Scientist: The target is a bacterial Ig domain-containing protein from Enterococcus, possibly just one domain of it: MKYKRNIKMKEYTLGKDTHVSGELLGDIKTIRLEVDGELKRGSTLEFTDKTAFNYYAIDKIKNKHSKVYMVAFDDNDQYVLKRRVKIK

The starting antibody Fv, numbered sequentially along each chain, is: VH: EVQLVESGGGLVQPGGSLRLSCVASGLTSNNDPLSWVRQAPGKGLEWVSAIYYDSDDTYYSDSVKGRFTISRDSSMNTLYLQMDSLRVEDTAVYFCARNGPVYRPRYPRIRYYIAYWGQGTLVTVSS VL: QSVVTQPPSVSAAPGQKVTISCSGGSFSIDVYYVSWYQQLPGTAPKLLIYDGNKRQSGIPDRFSGSKSGTSATLDITGLQTGDEADYYCGTDPNSGDFGVFGGGTKLTVL

A model of the two together, with the target as the first chain:
């Protein structure tokens, strides 16, 4: 069964967490963190219809007021969606 | 061929409400961001609101924040703009706009551009 | 008020060339984030150029995008009376928000 494209993430606790973690649903190949409009180095995943991820973020997320998104791209490098990272 | 058709414009008094609709056809994908762009008579273009994948990924200009709500129904290829607490300065032609394909950039920022425009629908806010 | 500046008007005779600039005030515009739109009188805008210098399908090669210093430019060569229109640049406002338009440029073909 093919999942509808999505990114599901745990909340990121500033000062405690080192990674943004969650699941990629659907045909997502690459993720990149976006912080205040700037894309960071990406991760290419061996994805299936549902893929867990653990993205190292401690050096990229500096304060809780930043606009932080996880951005997803498909196997043609085409933009799929982005999701706001909830920061505590 | 991509077509975007707006509807729902009209004459309304200040403080009133309107709901704009935009029906898309000829699309190869429903993943591209959609937006509303307005143009007051004799003025330039003003970006009003955008929706990326769904209602969790929306953006509003400061001039409409809290009064306008963008939404989409991807099953119907339809974009909406609910406009509440309308003001005289909201008088404009409202264009439905669709982004072209956005690819993983080699640059540090995602590039946004509008590939397809509707013909516009006129909203007049006047007493 | 747009932080992206265009000249309010330009003019030239048929067959000539014009250049329309698009610049940020205190912020340098990255040309690769610039798009250009043509709005003929009484019509919706139409995409001409995206990613600074790529032509949309169906746009003649006499329209071109480029860079001049810290500004993006639109060049129109071989001007025709049908090119008389308003021209807008659009760019990413360096905050991760959706784009912003320049104030627009009215082209008159004399």
């Amino acid at each position: 069964m093919k999942y509808k494209r999505n990114i599901k993430m745990k909340e990121y606790t500033l000062g405690k967490d080192t990674h943004v973690s969650g699941e990629l649903l659907g045909d997502i190949k690459t993720i990149r963190l976006e912080v205040d409009g700037e894309l960071k180095r990406g991760s290419t995943l061996e994805f299936t219809d549902k893929t867990a991820f653990n993205y190292y973020a401690i050096d990229k997320i500096k304060n809780k007021h930043s606009k932080v998104y996880m951005v997803a791209f498909d196997d043609n490098d085409q933009y799929v969606l982005k999701r706001r990272v909830k920061i505590k | 061929e991509v077509q975007l058709v707006e509807s729902g414009g009209g004459l309304v008094q200040p403080g009133g409400s309107l709901r704009l609709s935009c029906v898309a056809s000829g699309l190869t994908s429903n993943n591209d961001p959609l937006s509303w762009v307005r143009q007051a008579p004799g003025k330039g273009l003003e970006w009003v609101s955008a929706i990326y994948y769904d209602s969790d990924d929306t953006y509003y200009s400061d001039s409409v924040k809290g009064r306008f709500t963008i939404s989409r129904d991807s099953s119907m290829n339809t974009l909406y703009l609910q406009m509440d607490s309308l003001r005289v300065e909201d008088t404009a032609v409202y264009f439905c706009a669709r982004n072209g394909p956005v690819y993983r950039p080699r640059y540090p920022r995602i590039r946004y551009y509008i590939a397809y425009w509707g013909q516009g629908t006129l909203v007049t806010v006047s007493s | 008020q747009s932080v992206v500046t265009q000249p309010p008007s330009v003019s030239a005779a048929p067959g000539q060339k014009v250049t329309i600039s698009c610049s940020g005030g205190s912020f340098s515009i990255d040309v690769y984030y610039v798009s250009w739109y043509q709005q003929l009188p009484g019509t919706a805008p139409k995409l001409l150029i995206y990613d600074g210098n790529k032509r949309q399908s169906g746009i003649p090669d006499r329209f071109s995008g480029s860079k001049s210093g810290t500004s993006a430019t639109l060049d129109i060569t071989g001007l025709q009376t049908g090119d008389e229109a308003d021209y807008y640049c659009g760019t990413d406002p360096n905050s991760g928000d959706f784009g912003v338009f320049g104030g627009g440029t009215k082209l008159t073909v004399l």

Colleague: Every structure and outcome here is a computed prediction, with no assay behind it.

Scientist: What happens with VH Asn30Asp, Asp32Tyr and Pro101Val, plus VL Ser95Thr?

Colleague: Together they are expected to help greatly, and this mutant becomes the baseline. The starting design has no reliable pose. Now VH Tyr32 and Val101 both rest against the target's Tyr79, plausibly giving its ring a hydrophobic seat. VH Asp30 grazes target Lys4, and VL Thr95 makes no lasting contact. No single change can be credited.

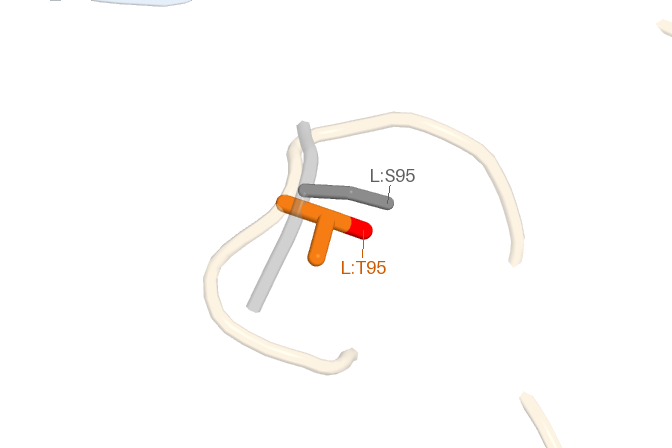
VL Ser95Thr, with the old binder overlaid on the new pose and no target residue within range; close-ups show old side chains gray, new ones orange and target residues blue. These views use one predicted model apiece and draw its polar contacts as dashes; only those that persist from model to model count as bonds in the text.

Scientist: How about VH Asn31Asp, Tyr52Met, Pro108Gly and Tyr112Phe?

Colleague: That set is expected to hurt badly. VH Asp31 gains a salt bridge to target Arg83 but loses the backbone hydrogen bond to Tyr79. VH Phe112, lacking a hydroxyl, no longer hydrogen-bonds to target Lys82. VH Met52 and Gly108 preserve the old contacts, though glycine may loosen CDR-H3.

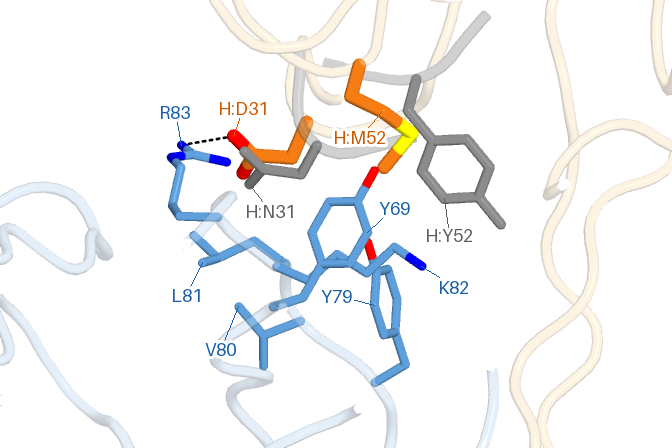
VH Asn31Asp and Tyr52Met, near target Tyr79, Leu81, Lys82 and Arg83.

Scientist: And VH Ile110Leu alone?

Colleague: It is expected to help, and is carried forward. This CDR-H3 isoleucine touches the target's Leu39 and Tyr79; leucine keeps both and reaches Phe73. Branching farther from the backbone probably fits this hydrophobic patch better.

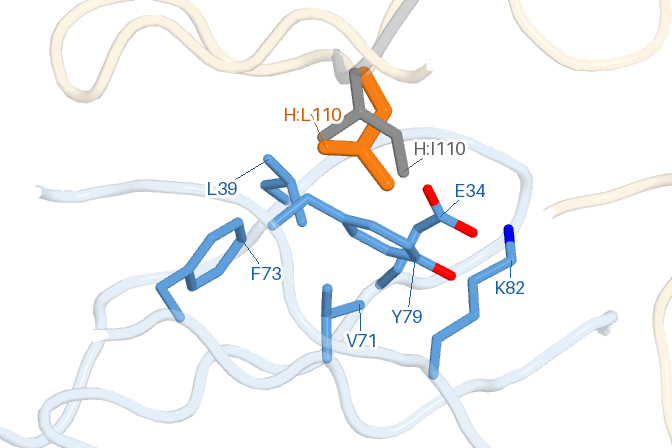
VH Ile110Leu, facing target Leu39, Val71, Phe73 and Tyr79.

Scientist: What about VH Ser29Phe, Ser55Gly, Pro105Lys and Leu110Ile?

Colleague: The combination is expected to hurt. VH Lys105 adds a salt bridge to target Asp77, and VH Asp57 one to Lys67. However, VH Ile110 trades target Phe73 for Val71, and VH Tyr32 leaves Tyr79. VH 29 and 55 stay out of steady contact. Undoing the leucine is a likely contributor, given its effect alone.

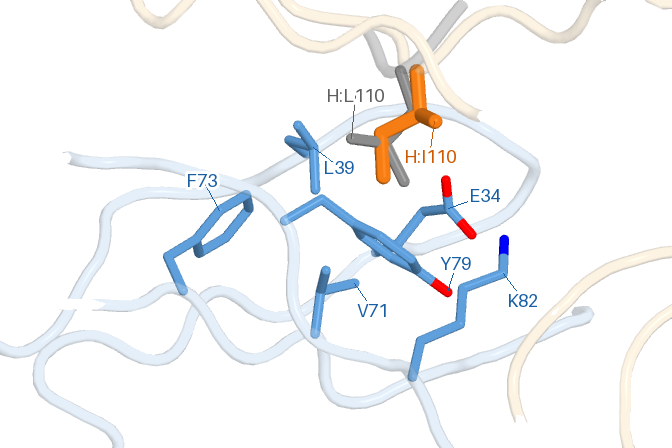
VH Leu110Ile, beside target Leu39, Val71, Phe73 and Tyr79.

Scientist: What does VH Arg109Pro do?

Colleague: It is expected to hurt severely, leaving no dependable pose. In the baseline, this CDR-H3 arginine lies against the target's Gly37 and hydrogen-bonds to its backbone. Proline cannot donate that bond and may also distort the loop.

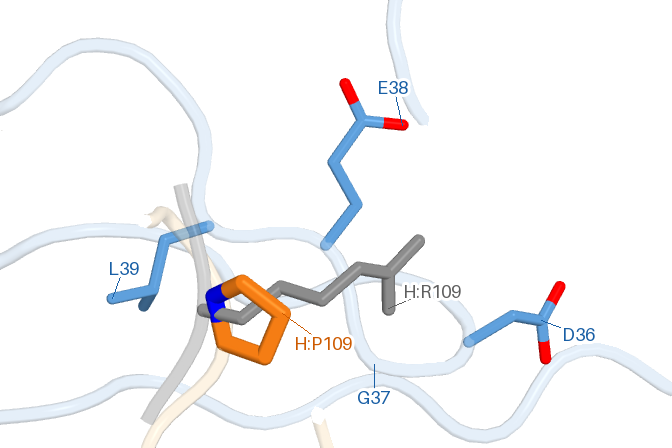
VH Arg109Pro, by target Asp36, Gly37, Glu38 and Leu39.

Scientist: Suppose we take VH Tyr53Gly with Asp56Ser?

Colleague: Little difference is expected, so the baseline stays. Neither original CDR-H2 residue holds the target steadily. VH Ser56 now meets target Arg84, VH Asp30 pairs with Arg83, and VH Asp57 touches Lys67, yet these additions bring no clear gain.

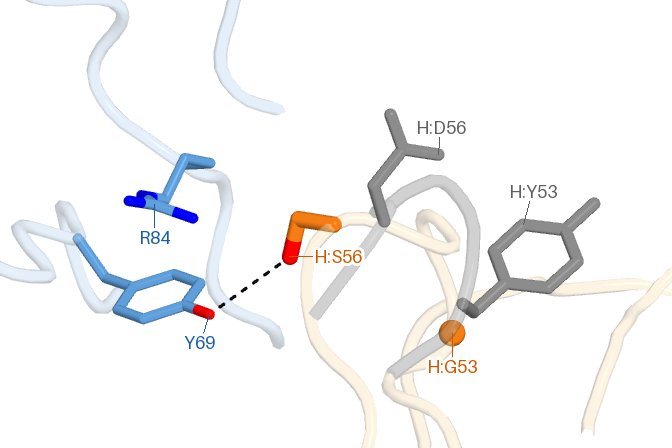
VH Asp56Ser and Tyr53Gly, with target Tyr69 and Arg84.

Scientist: How do VH Asn31Leu, Thr58Ser, Tyr103His and Leu110Trp fare?

Colleague: They are expected to hurt a great deal, and the pose becomes uncertain. In the baseline, VH Asn31 hydrogen-bonds to target Tyr79 and Arg83, while VH Tyr103 bonds to Arg32 and lies against Leu39, Phe73 and Asp77. VH Thr58 only brushes target Lys67. Tryptophan may crowd the patch that suits VH Leu110, but the causes cannot be separated.

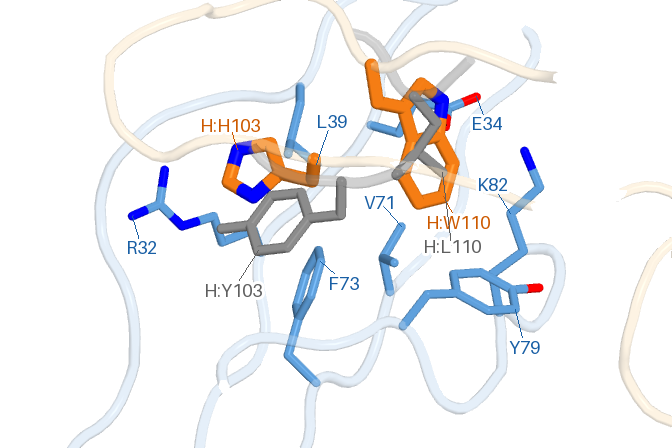
VH Leu110Trp and Tyr103His, among target Arg32, Leu39, Phe73 and Tyr79.

Scientist: And VH Asn31Arg with Asp57Leu?

Colleague: This pair is expected to hurt. VH Arg31 finds the backbone of target Arg5, but replaces a hydrogen bond to Arg83 with a close approach of like charges. In CDR-H2, VH Leu57 still touches target Tyr69 but gives up the aspartate's hydrogen bond there and its salt bridge to Arg84. Both changes seem ill suited to a basic surface.

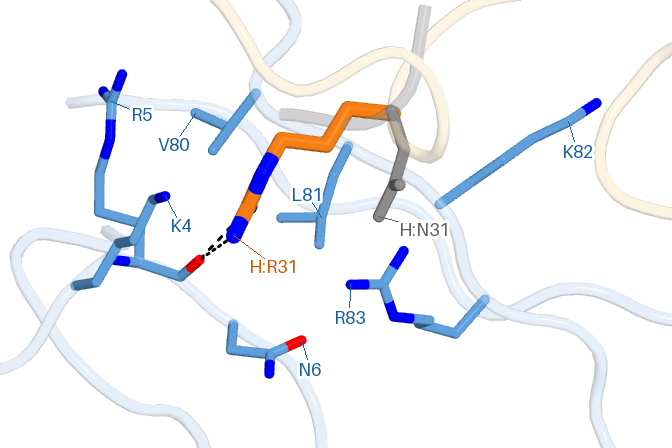
VH Asn31Arg, near target Arg5, Leu81 and Arg83.

Scientist: What of VH Tyr103Glu by itself?

Colleague: Expect it to hurt substantially. Glutamate keeps none of the tyrosine's contacts with target Arg32, Leu39, Phe73 and Asp77, and VH Asp57 also stops packing against Tyr69. Even with target Arg32 nearby, no salt bridge forms. The site apparently favors a ring that covers hydrophobic surface while offering a hydrogen bond.

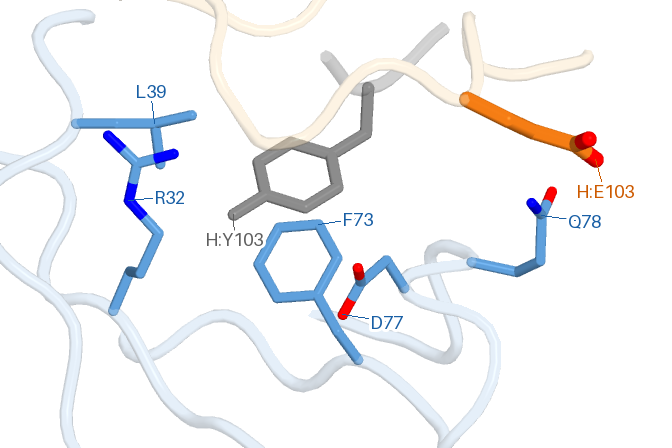
VH Tyr103Glu, with target Arg32, Leu39, Phe73 and Asp77.

Scientist: Does VH Ser55Pro matter?

Colleague: It is expected to neither help nor hurt. Neither residue contacts the target consistently, and CDR-H2 seems to tolerate the stiffer backbone. Serine stays.

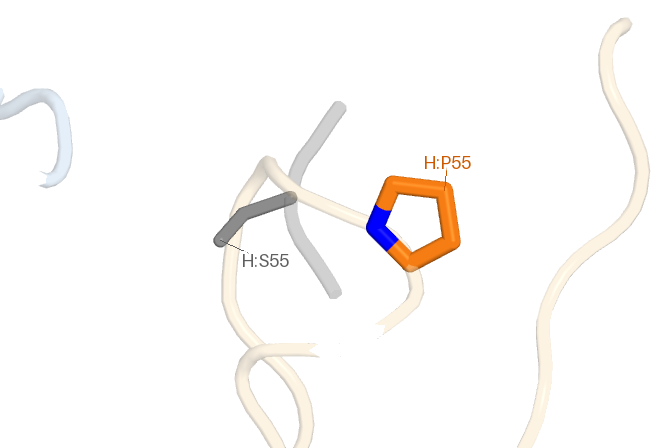
VH Ser55Pro, with the old binder overlaid on the new pose and no target residue close enough to draw.

Scientist: And VH Asp30Ser?

Colleague: The prediction is essentially unchanged, and aspartate remains. This CDR-H1 position has no stable target contact in either version, so its charge appears dispensable.

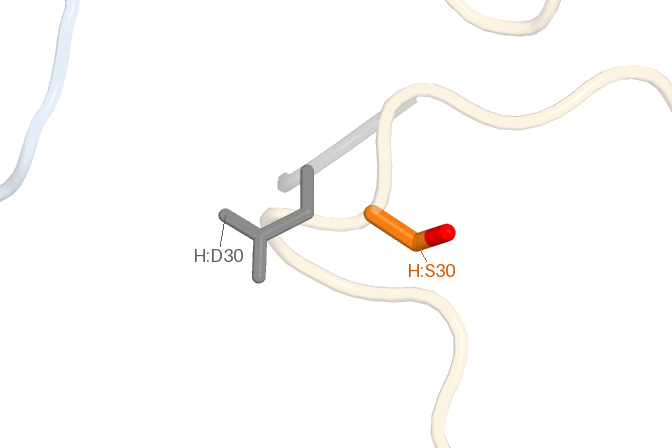
VH Asp30Ser, with the old binder superimposed on the new pose and no target residue in range.

Scientist: What comes of VH Tyr103Arg, Pro105Leu, Pro108Arg and Arg109Tyr?

Colleague: This CDR-H3 mutant is expected to hurt sharply. VH Arg103 abandons the tyrosine's partners for target Gln78, VH Tyr109 loses the hydrogen bond to Gly37, and VH Asp57 loses its salt bridge to Arg84. VH Leu105 reaches target Phe73 and VH Arg108 pairs with Glu38, apparently without compensating. The single changes at VH 103 and 109 make those positions the main suspects.

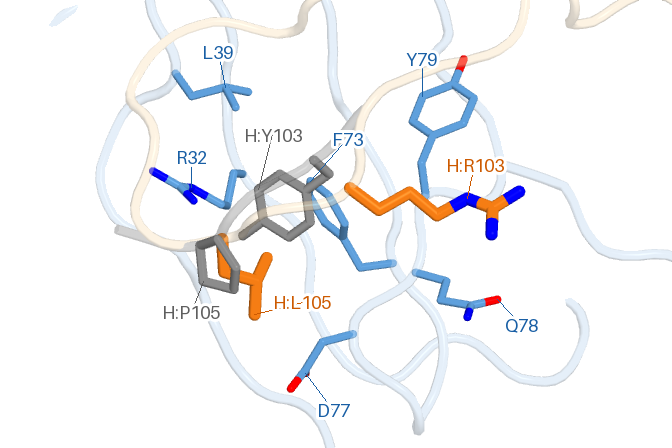
VH Tyr103Arg and Pro105Leu, around target Arg32, Phe73, Asp77 and Gln78.

Scientist: What about VH Ser29Glu?

Colleague: No real shift is expected, so it is not kept. Serine has no steady partner, and glutamate only skims the target's Arg5, probably too loosely for the opposite charges to count.

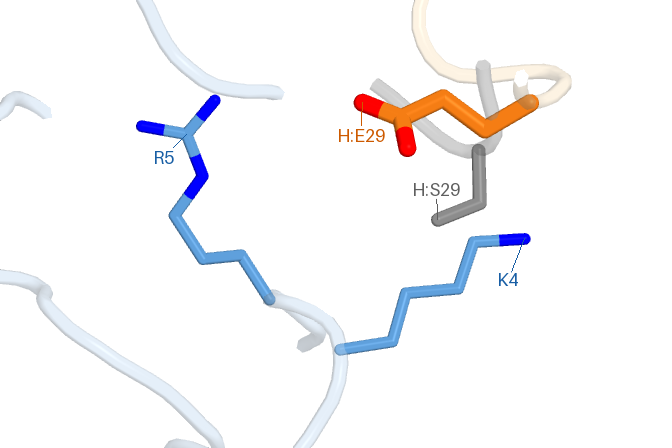
VH Ser29Glu, near target Lys4 and Arg5.

Scientist: Now VH Asn31Glu, Ser55Met, Pro108Met and Arg109Tyr?

Colleague: These are expected to hurt. VH Glu31 retains target Tyr79 and Leu81 but drops the hydrogen bond to Arg83, despite its complementary charge. VH Met108 and Tyr109 both touch target Glu38, while VH Met55 finds no partner. The hydrogen bond to target Gly37 and the salt bridge from VH Asp57 to Arg84 vanish again, suggesting that extra packing substitutes poorly for them.

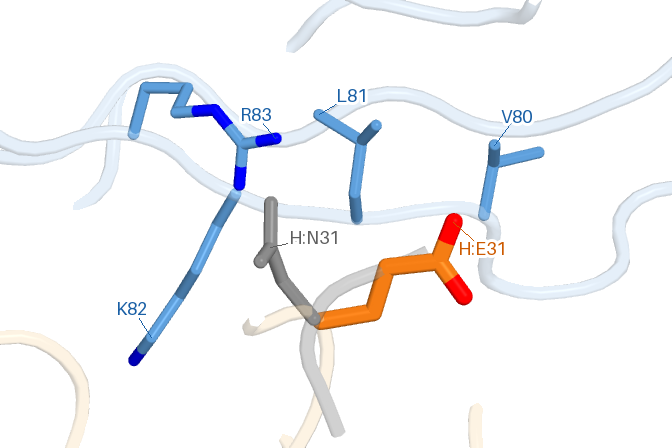
VH Asn31Glu, beside target Leu81, Lys82 and Arg83.

Scientist: How does a mutant with VH Asp54Tyr, Asp57Leu, Tyr59Trp and Arg109Lys compare?

Colleague: The changes are expected to hurt heavily, and no trustworthy pose emerges. In the baseline, VH Asp54 has no steady contact and VH Tyr59 just grazes target Lys67 and Tyr69. Losing the bonds from VH Asp57 to target Tyr69 and Arg84 could matter, as could lysine failing to mimic VH Arg109 at Gly37. Without a pose, that is conjecture.

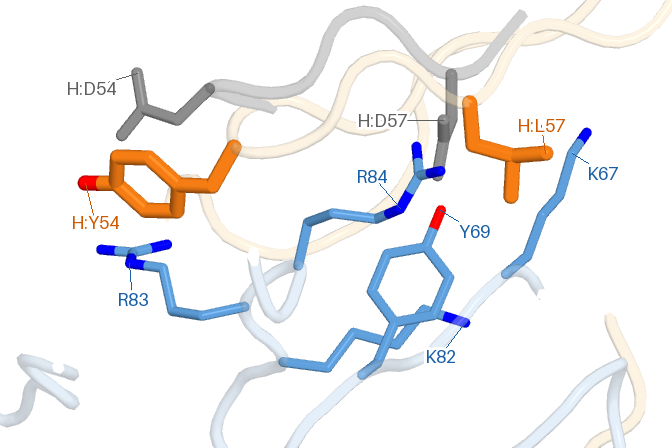
VH Asp54Tyr and Asp57Leu, overlaid on the earlier design's pose, with target Lys67, Tyr69, Arg83 and Arg84.

Scientist: And VH Tyr52Glu with Pro105Lys?

Colleague: They are expected to help, and both enter the baseline. Where VH Tyr52 simply leans on target Lys82, glutamate forms a salt bridge and also touches Tyr69. VH Lys105 loses the proline's backbone hydrogen bond to target Arg32 but pairs with Asp77. Nearby, VH Asp54 meets target Arg83, and VH Ser55 engages Tyr69 and Arg84. Charge matching is a plausible explanation, though neither change is isolated, and VH Lys105 also appears in an earlier, unfavorable mutant.

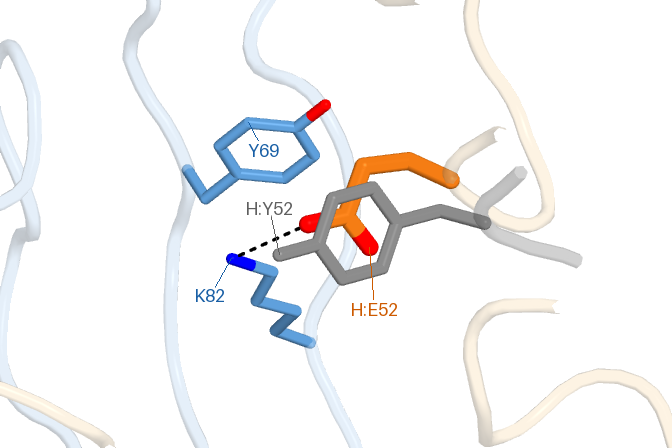
VH Tyr52Glu, with target Tyr69 and Lys82.

Scientist: Which design comes out best overall?

Colleague: That one, which has a confidently modelled interface and is predicted to bind far better than the start. It carries VH Asn30Asp, Asp32Tyr, Tyr52Glu, Pro101Val, Pro105Lys and Ile110Leu, plus VL Ser95Thr: VH: EVQLVESGGGLVQPGGSLRLSCVASGLTSDNYPLSWVRQAPGKGLEWVSAIEYDSDDTYYSDSVKGRFTISRDSSMNTLYLQMDSLRVEDTAVYFCARNGVVYRKRYPRLRYYIAYWGQGTLVTVSS VL: QSVVTQPPSVSAAPGQKVTISCSGGSFSIDVYYVSWYQQLPGTAPKLLIYDGNKRQSGIPDRFSGSKSGTSATLDITGLQTGDEADYYCGTDPNTGDFGVFGGGTKLTVL

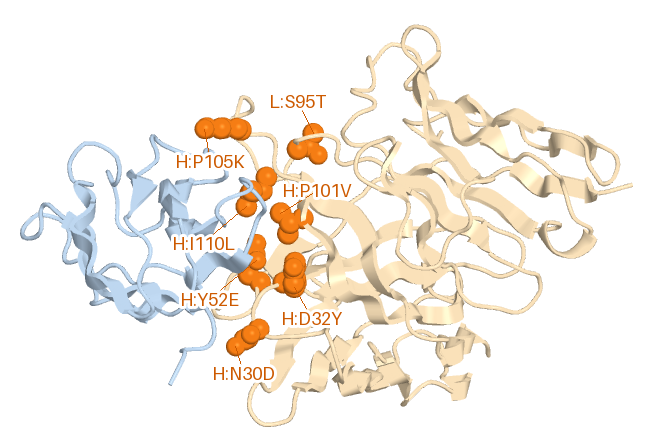
The whole final complex, with the target pale blue, the binder pale orange and side chains that differ from the start as orange spheres.

Scientist: So what does this target want from a binder?

Colleague: The predictions favor hydrophobic packing flanked by matched polar contacts, all supplied here by VH. The target's Leu39, Val71, Phe73 and Tyr79 take tyrosine at VH 103 and leucine at 110, with VH Tyr32 and Val101 also covering Tyr79. Beside that patch, VH Arg109 and the backbone of VH Pro108 hydrogen-bond to the target's main chain at Gly37 and Leu39. Single changes give the firmest support for VH 103, 109 and 110.

On evidence from combined changes, the basic stretch from target Lys82 to Arg84 suits acids at VH 52 and 57 and hydrogen bonds from VH Asn31 and Tyr112, while target Asp77 suits lysine at VH 105. VH 29, 30 and 55 tolerate the single changes tried.

The predictions argue against charge at VH 103, proline at 109 and, less certainly, replacing VH Asn31 or Asp57. A new salt bridge is not enough to justify a mutant that sacrifices established packing or hydrogen bonds.